Fitting an antibody Fv to anti-sigma F factor

The site on this cyanobacterial anti-sigma F factor posed a mixed chemical problem. Charged and polar side chains lay among hydrophobic ones, beside loops rich in glycine and proline. A binder had to cover the nonpolar surface while replacing the hydrogen bonds that polar groups would otherwise make with water.

Target sequence: MLLQKRDIRTQSDPKALNTVLVWFDQFQELSLPHTIWLQCQLALIEGFTNAVRHAHQGLPENTPIDIEVTISQTTVDIYIWDSGPGFDLMAMLARKLRTTNHDSEGGRGLRIIHLIADQMTYQRMADHRNCLHICKHYQSEA

Starting Fv: VH: EVQLQQSGPELVQPGASVKISCKTSGYTITPHGMHWVKQSHGKSLEWIGGILPQNGLTSYKQSFKDKATLTVDKSSSTAYMELNSLTSEDSAVYYCATQGLQYWGQGTLVTVSA VL: DILLTQSPAILSVSPGERVSFSCRASQSVDYDLHWFQQRINGSPRLLIEYADFLPSGIPSRFSGSGSGTDFTLTINSVESEDIADYYCQQAGSKQITFGSGTKLEIK

The two are predicted to dock like this:
């Protein structure tokens, strides 16, 4: 059952992160466990950073980044669209998880998303944009 | 399979302008950035700028902001770079590249005669 | 401005040898470091993306490693077709920059 769905279009500018975080604050009004909300906020930060720093290399700062957050009774789903060329993010992450547990300088953001997410995908969509999908399962607080 | 076909070599006088074309095939130009790269003889590659074809937004390296103008004609799937006020320092091979820097044109030699 | 320093400028090796190319960034670029090959009279060719991924069609003798500021491209067993210039390219900012290049020669 869908409880809430919100979307925002923002820019490929690191300074736009504050706008995204202020926008995400509206979900505090739901009965999400506080730890789940904080984890999803962190995943959103790292997902936005992926779009700006990794996907939009050499593209204008006003290149759009679309974000959708969908909250159901059992899941939080975060979708982040970028206009980059795409890359095999899941294969890169899998390699980093296998090689060493002390490589803290490279791919830290992706590892953080992986630790938080119950499901994580990065796929070319029908409109030729790439979509990072982050799914977090939760149990509602009674 | 993306192919980028650039216009042929240019021999030009100092102070003139030149417009290089880059036509894409086997791929819709609209969703990905088109980048332009300069390579002077015997030297490294130098990024000039990029354009997002779907809305015409551009980003330039600071040193090329007053030198280069990037445009796209979506109906012909052709990107253009215009270089103005040419000097001998502009003599180089110029490449277009798309899907990041995965697919490259064959290069266009620009020679600015003394 | 992120400066990419490649060393050495020239590598001379025999066929079948293992060779490594160094690229050092003046500040961290995380994993946004790519490697290109350019043969004589050819366009640049993407070899390694995001530090260590091989695009489809790149021979498995090529590999990449590193993160942050120090990156390495390795050819496990050099072949005569590998005679080329090799460039690293950073993309950890909105501006794209290339290293000065390393020329590979076969003895």
């Amino acid at each position: 059952m869908l409880l809430q769905k919100r979307d925002i279009r923002t820019q490929s500018d690191p300074k736009a992160l504050n706008t995204v975080l202020v926008w995400f604050d509206q979900f505090q009004e739901l009965s999400l466990p506080h730890t789940i909300w904080l984890q999803c906020q962190l995943a959103l930060i790292e997902g936005f950073t992926n779009a700006v720093r990794h996907a939009h290399q050499g593209l204008p700062e006003n290149t759009p980044i679309d974000i959708e957050v969908t909250i159901s009774q059992t899941t939080v789903d975060i979708y982040i669209w970028d206009s980059g060329p795409g890359f095999d993010l899941m294969a890169m992450l899998a390699r980093k998880l296998r090689t060493t547990n002390h490589d803290s300088e490279g791919g830290r953001g992706l590892r953080i998303i992986h630790l938080i997410a119950d499901q994580m995908t990065y796929q070319r969509m029908a409109d030729h944009r790439n979509c990072l999908h982050i799914c977090k399962h939760y149990q509602s607080e009674a | 399979e993306v192919q980028l076909q650039q216009s042929g070599p240019e021999l030009v006088q100092p102070g003139a302008s030149v417009k290089i074309s880059c036509k894409t095939s086997g791929y819709t130009i609209t969703p990905h950035g088109m980048h332009w790269v300069k390579q002077s003889h015997g030297k490294s590659l130098e990024w000039i700028g990029g354009i997002l074809p779907q809305n015409g937004l551009t980003s330039y390296k600071q040193s090329f902001k007053d030198k280069a103008t990037l445009t796209v004609d979506k109906s012909s799937s052709t990107a253009y770079m215009e270089l103005n006020s040419l000097t001998s320092e502009d003599s180089a091979v110029y490449y277009c590249a798309t899907q990041g820097l995965q697919y490259w044109g064959q290069g266009t030699l620009v020679t600015v005669s003394a | 401005d992120i400066l990419l320093t490649q060393s050495p400028a020239i590598l001379s090796v025999s066929p079948g040898e293992r060779v490594s190319f160094s690229c050092r960034a003046s500040q961290s670029v995380d994993y946004d470091l790519h490697w290109f090959q350019q043969r004589i009279n050819g366009s640049p060719r993407l070899l390694i993306e995001y530090a260590d991924f091989l695009p489809s069609g790149i021979p498995s003798r090529f590999s990449g490693s590193g993160s942050g500021t120090d990156f390495t491209l390795t050819i496990n067993s050099v072949e005569s077709e590998d005679i080329a210039d090799y460039y690293c390219q950073q993309a950890g900012s909105k501006q794209i920059t290339f290293g000065s290049g390393t020329k590979l020669e076969i003895k």

Both the structures and the effects of each substitution were computed, not measured. Binder residues carry a VH or VL label, and unlabelled residues belong to the target. Numbering is sequential along each chain, not by an antibody scheme. Each variant was built on the reference, meaning the best design up to that point.

The first variant combined VL D30S and VL F53W. In CDR-L1, VL Asp30 had rested against His54 and Gly106 and hydrogen-bonded to the Gly107 backbone, while VL Phe53 in CDR-L2 grazed Asp88 and Ala91. Swapped into the starting design, the pair severely impaired predicted binding. No reliable complex emerged, leaving both the lost carboxylate and the larger ring as suspects.

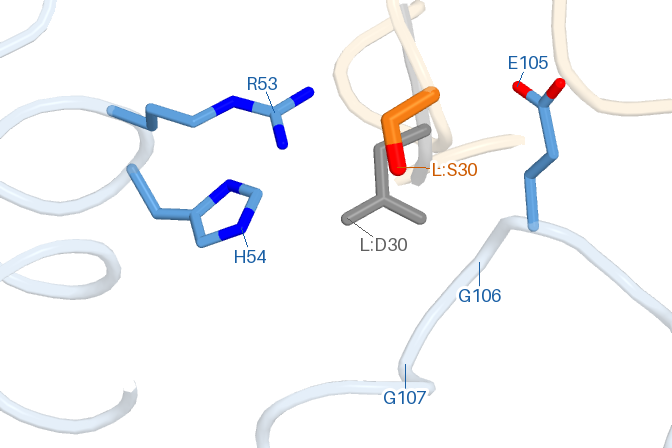
VL D30S, with the old side chain gray, the new one orange, and target residues including His54 and Gly107 blue. Each close-up shows one of several predicted models, with close polar atoms joined by dashes; the text counts only contacts that most of the models share.

Next came VH S59G, VL D30G and VL F53Y, changing the same VL positions plus a CDR-H2 serine that touched Pro60. With these introduced, predicted affinity fell sharply. The binding geometry was uncertain, but the glycines may have both removed contacts and loosened their loops.

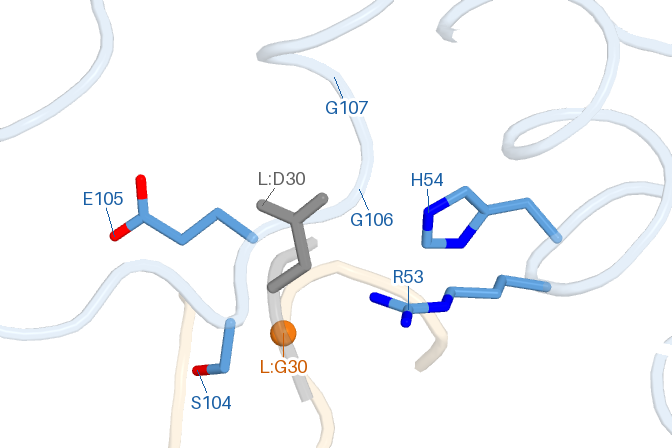
VL D30G beside target Arg53, His54 and Ser104 through Gly107.

VL Y31F was paired with VL G92E. VL Tyr31 had hydrogen-bonded to His54 and lain against it, Met92, Lys96, Gly107 and Leu110, while VL Gly92 in CDR-L3 just reached Arg53. The pair favored binding in the prediction and became the reference. VL Phe31 kept most of the ring's packing and VL Glu92 formed a salt bridge with Arg53, although VH His32 lost its hydrogen bond to Arg124. The hydroxyl seemed dispensable and the charge pairing useful, but neither was tested alone.

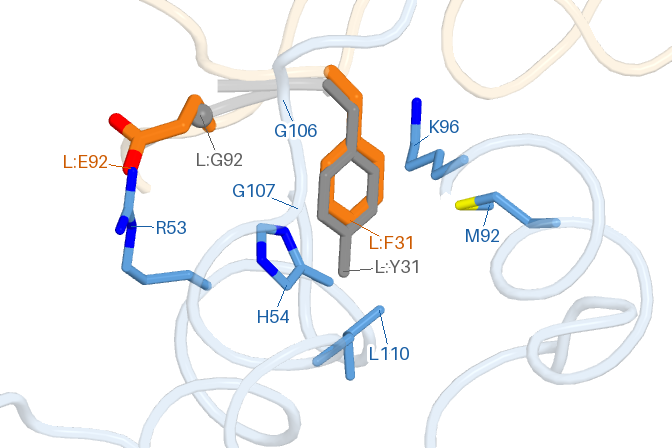
VL Y31F and VL G92E with target Arg53, His54, Met92 and Leu110.

VH H32V and VH N55L replaced a CDR-H1 histidine lying against Pro85 and a CDR-H2 asparagine that brushed Pro64. Predicted affinity stayed about level, so the reference was kept. VH Leu55 packed against Pro64, whereas VH Val32 only skimmed Arg124, and nearby contacts shifted. Packing gained at one proline may have offset packing lost at the other.

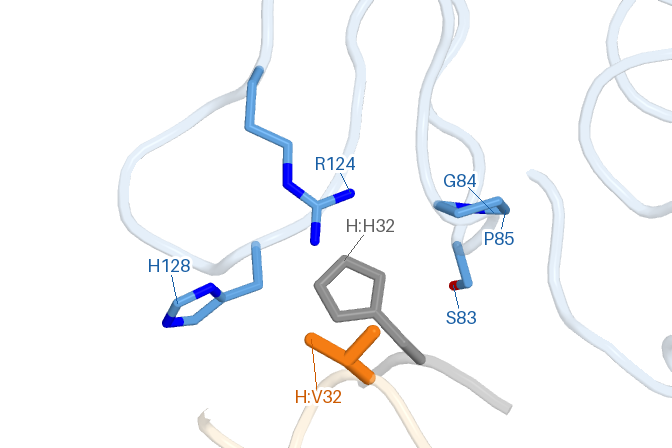
VH H32V near target Pro85, Arg124 and His128.

VH H35P and VL F31E altered a histidine touching Gly58 and the ring set among His54, Met92 and Leu110. The predicted outcome was a large loss of affinity, with no dependable placement of the Fv. Burying a carboxylate in a partly hydrophobic pocket is costly, and proline could also have distorted the VH backbone.

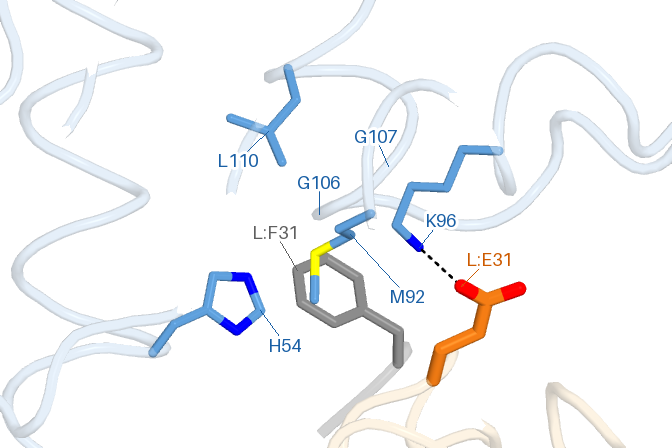
VL F31E among target His54, Met92, Lys96 and Leu110.

VH L57F came with VL D30N. VH Leu57 had covered Pro60 and Asn62, and in this reference VL Asp30 made a salt bridge to Arg53 alongside its His54 and Gly107 contacts. These substitutions greatly weakened modelled binding. VH Phe57 kept the leucine's partners, but VL Asn30 had only glancing contact with Arg53 and Glu105, making the missing aspartate the likelier cause.

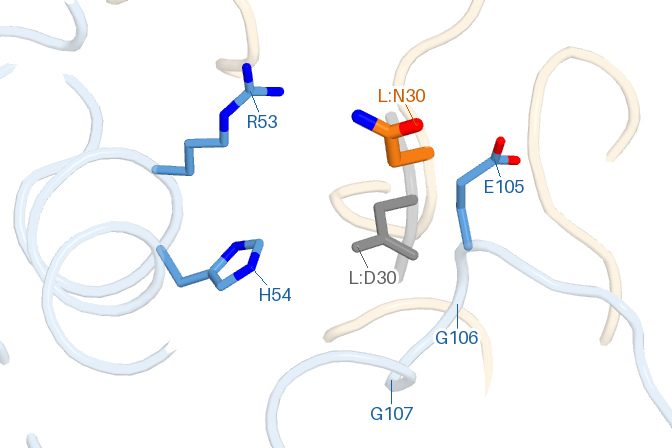
VL D30N with target Arg53, His54, Glu105 and Gly107.

Another variant joined VH G33D, VH L57M and VL F31I. VH Gly33 had scarcely reached Leu59, VH Leu57 met Pro60 and Asn62, and VL Phe31 occupied its pocket. With these in place, computed affinity fell. VH Asp33 gained packing on Leu59, but VH Met57 lost Pro60, VL Ile31 lost Leu110, and neighbouring VL Asp30 let go of His54 and Gly107. The shorter, branched isoleucine may have seated CDR-L1 less well, despite new hydrogen bonds elsewhere.

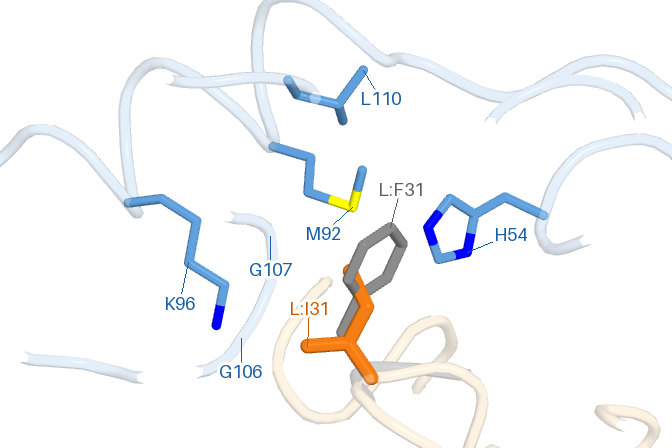
VL F31I among target His54, Met92, Gly107 and Leu110.

VL Y50S and VL A91I followed. In CDR-L2, VL Tyr50 had hydrogen-bonded to the His54 backbone and leaned on Phe87, while VL Ala91 in CDR-L3 touched Gln57. The combination was predicted to disfavor binding strongly and gave no trustworthy complex. Serine probably could not span the tyrosine's reach, and isoleucine may have crowded Gln57.

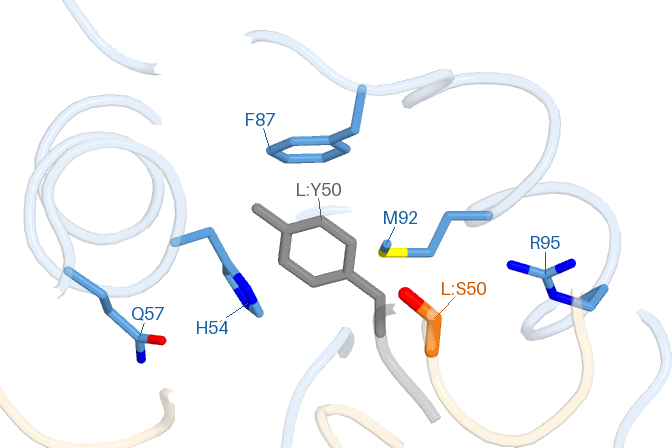
VL Y50S near target His54, Gln57 and Phe87.

VL D30N and VL Y50K changed the aspartate engaging Arg53, His54 and Gly107 and the tyrosine bridging His54 and Phe87. Expected affinity dropped far below that of the reference. New contacts could not be assigned, but removing a negative charge and adding a positive one plausibly suited this region poorly, given Arg53, Arg95 and Lys96.

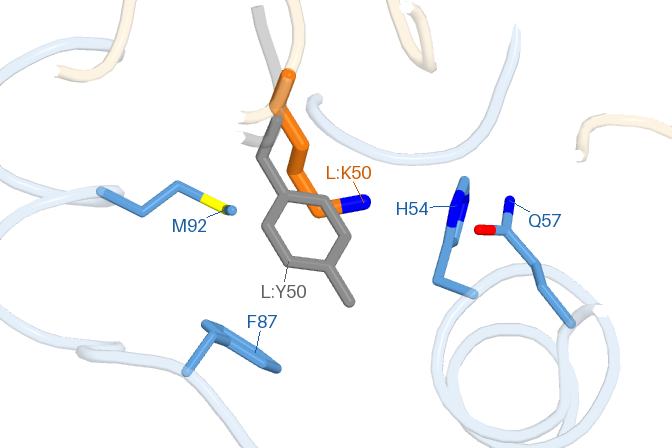
VL Y50K near target His54, Phe87 and Met92.

VH T58V, VH S59H and VL A91L were tried together. VH Thr58 had grazed Pro60, VH Ser59 sat against it, and VL Ala91 met Gln57. The prediction was a steep loss of affinity, without a well-defined bound arrangement. As with isoleucine, extra bulk at VL position 91 was a possible cause, though VH His59 might also have clashed.

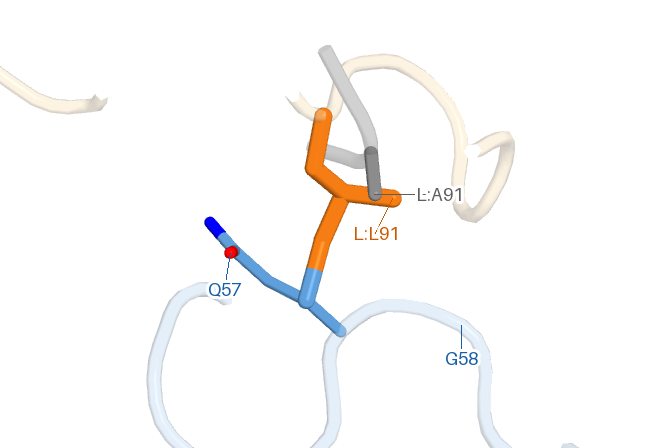
VL A91L beside target Gln57 and Gly58.

VL D30N was then combined with VL F53H, changing the aspartate paired with Arg53 and a phenylalanine now resting on Asp88. Placed in the reference, they badly impaired predicted binding. VL His53 still touched Asp88, and VL Asn30 retained His54 and Gly107 but lost the salt bridge. This suggested that the charge mattered beyond the side chain's shape, although the histidine could have contributed.

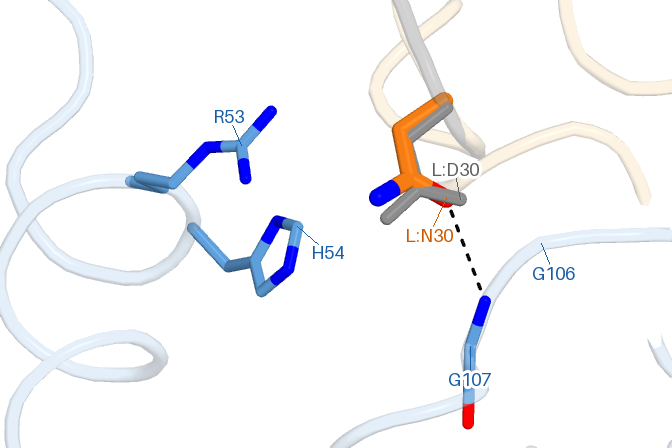
VL D30N with target Arg53, His54, Gly106 and Gly107.

The next variant carried VH Q54R, VL V29L and VL A91G. VH Gln54 had brushed Ser83, VL Val29 had no consistent target contact, and VL Ala91 lay against Gln57. With these introduced, predicted affinity rose, and this became the reference. VH Arg54 hydrogen-bonded to the Asp127 backbone, VL Leu29 grazed Arg53, and VL Gly91 made a backbone-to-backbone hydrogen bond with Gly58. VH His32 also regained Arg124 while leaving Pro85. Removing the alanine methyl may have let CDR-L3 approach more closely, consistent with the results for bulkier residues there, but the credit could not be divided.

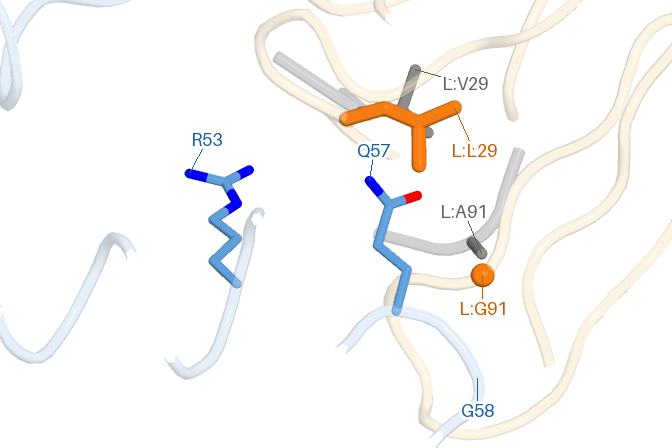
VL A91G and VL V29L with target Arg53, Gln57 and Gly58.

VL L29I, VL F31L and VL D52A replaced the leucine near Arg53, the pocket phenylalanine and a CDR-L2 aspartate salt-bridged to Arg95. Together they heavily disfavored modelled binding, and no convincing complex was obtained. Losing both the aromatic ring and a charge pair probably weakened the hold on the helix bearing Met92 and Arg95.

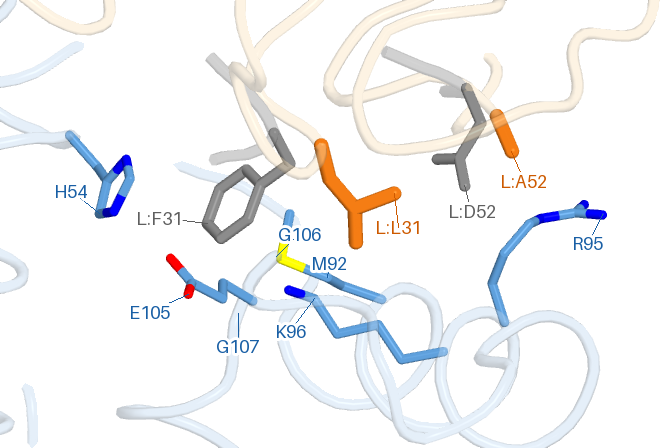
VL F31L and VL D52A with target His54, Met92, Arg95 and Lys96.

VH T58S accompanied VL F31M. VH Thr58 had only skimmed Pro60, whereas VL Phe31 contacted His54, Met92, Lys96, Gly107 and Leu110. For this variant, computed affinity fell far below the reference. VH Ser58 behaved like the threonine, but VL Met31 retained only Met92, and new VL Asp52 interactions with Arg95 and Lys96 did not compensate. A flexible chain seemed a poor replacement for a flat ring.

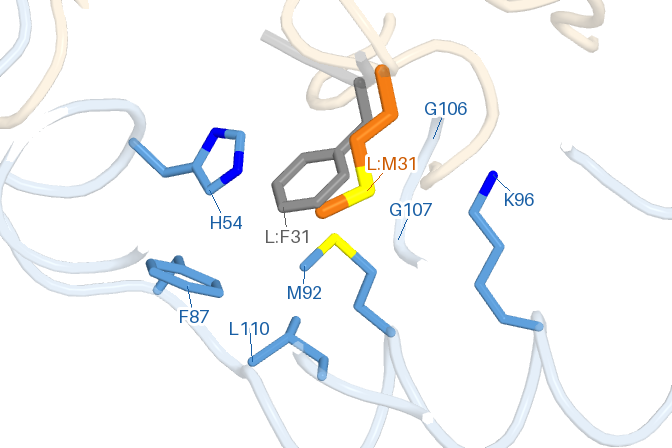
VL F31M among target His54, Met92, Lys96 and Leu110.

VH N55L returned alongside VL L33I. VH Asn55 now lay against Pro64, and VL Leu33 made no lasting target contact. The predicted outcome was a gain of affinity, and both were carried forward. VH Leu55 kept Pro64 and VL Ile33 stayed off the target. Elsewhere, VH Arg54 gained a hydrogen bond to Ser83 and VL Lys94 a salt bridge to Glu61, while VH Leu57 lost Asn62. Leucine suits a proline surface, but its earlier appearance in a neutral variant suggested that any benefit depended on the accompanying residues.

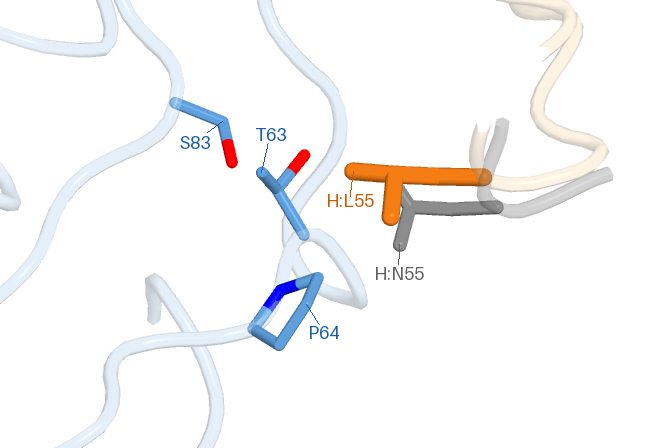
VH N55L near target Thr63, Pro64 and Ser83.

VH L57F was paired with VL D32A. VH Leu57 had touched Pro60 and Thr63, and VL Asp32 in CDR-L1 hydrogen-bonded to His54 and Gln57. Swapped into the reference, the pair impaired predicted binding. VH Phe57 spread across Pro60, Asn62, Thr63 and Pro64, but VH Ser59 lost Pro60 and VL Ala32 hardly reached His54. The wider packing apparently did not repay the lost hydrogen bonds.

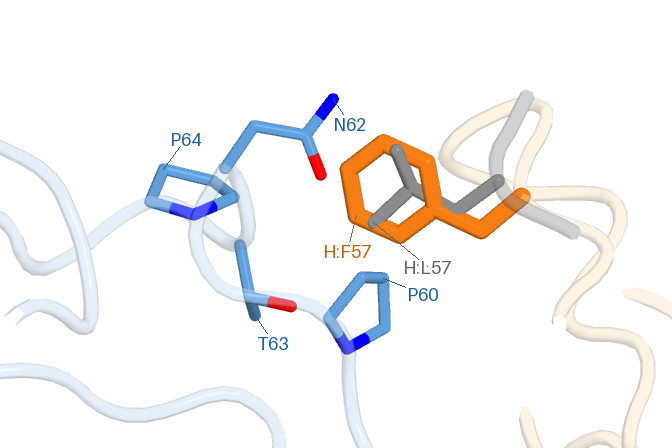
VH L57F beside target Pro60, Asn62, Thr63 and Pro64.

The best design carried VH Q54R and N55L with VL V29L, Y31F, L33I, A91G and G92E. It was predicted to bind far better than the start, with a confidently modelled interface.

Final Fv: VH: EVQLQQSGPELVQPGASVKISCKTSGYTITPHGMHWVKQSHGKSLEWIGGILPRLGLTSYKQSFKDKATLTVDKSSSTAYMELNSLTSEDSAVYYCATQGLQYWGQGTLVTVSA VL: DILLTQSPAILSVSPGERVSFSCRASQSLDFDIHWFQQRINGSPRLLIEYADFLPSGIPSRFSGSGSGTDFTLTINSVESEDIADYYCQQGESKQITFGSGTKLEIK

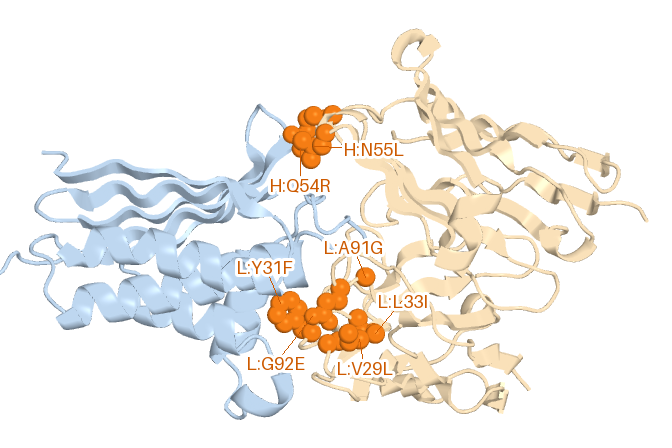
The final complex, with the target pale blue, the binder pale orange and side chains that differ from the start as orange spheres.

Overall, the predictions favored a VL-centred grip around His54 and Gln57. It used aspartate at VL 30 by the Gly107 backbone, an aromatic ring at VL 31 against Met92 and Leu110, a hydrogen-bonding aspartate at VL 32, and tyrosine at VL 50 reaching Phe87. Glycine at VL 91 suited the close approach to Gly58. Complementary charges surrounded this core, with VL Glu92 facing Arg53, VL Asp52 facing Arg95 and Lys96, and VL Lys94 facing Glu61. In VH, the favored design placed arginine at 54 near Ser83 and leucines at 55 and 57 along Pro60 to Pro64.

The predictions disfavored variants that neutralized those VL aspartates, removed the rings at VL 31 or 50, or enlarged VL 91. Because every variant combined substitutions, the best-supported preferences were the recurring ones: a carboxylate at VL 30, an aromatic side chain at VL 31 and very little bulk at VL 91.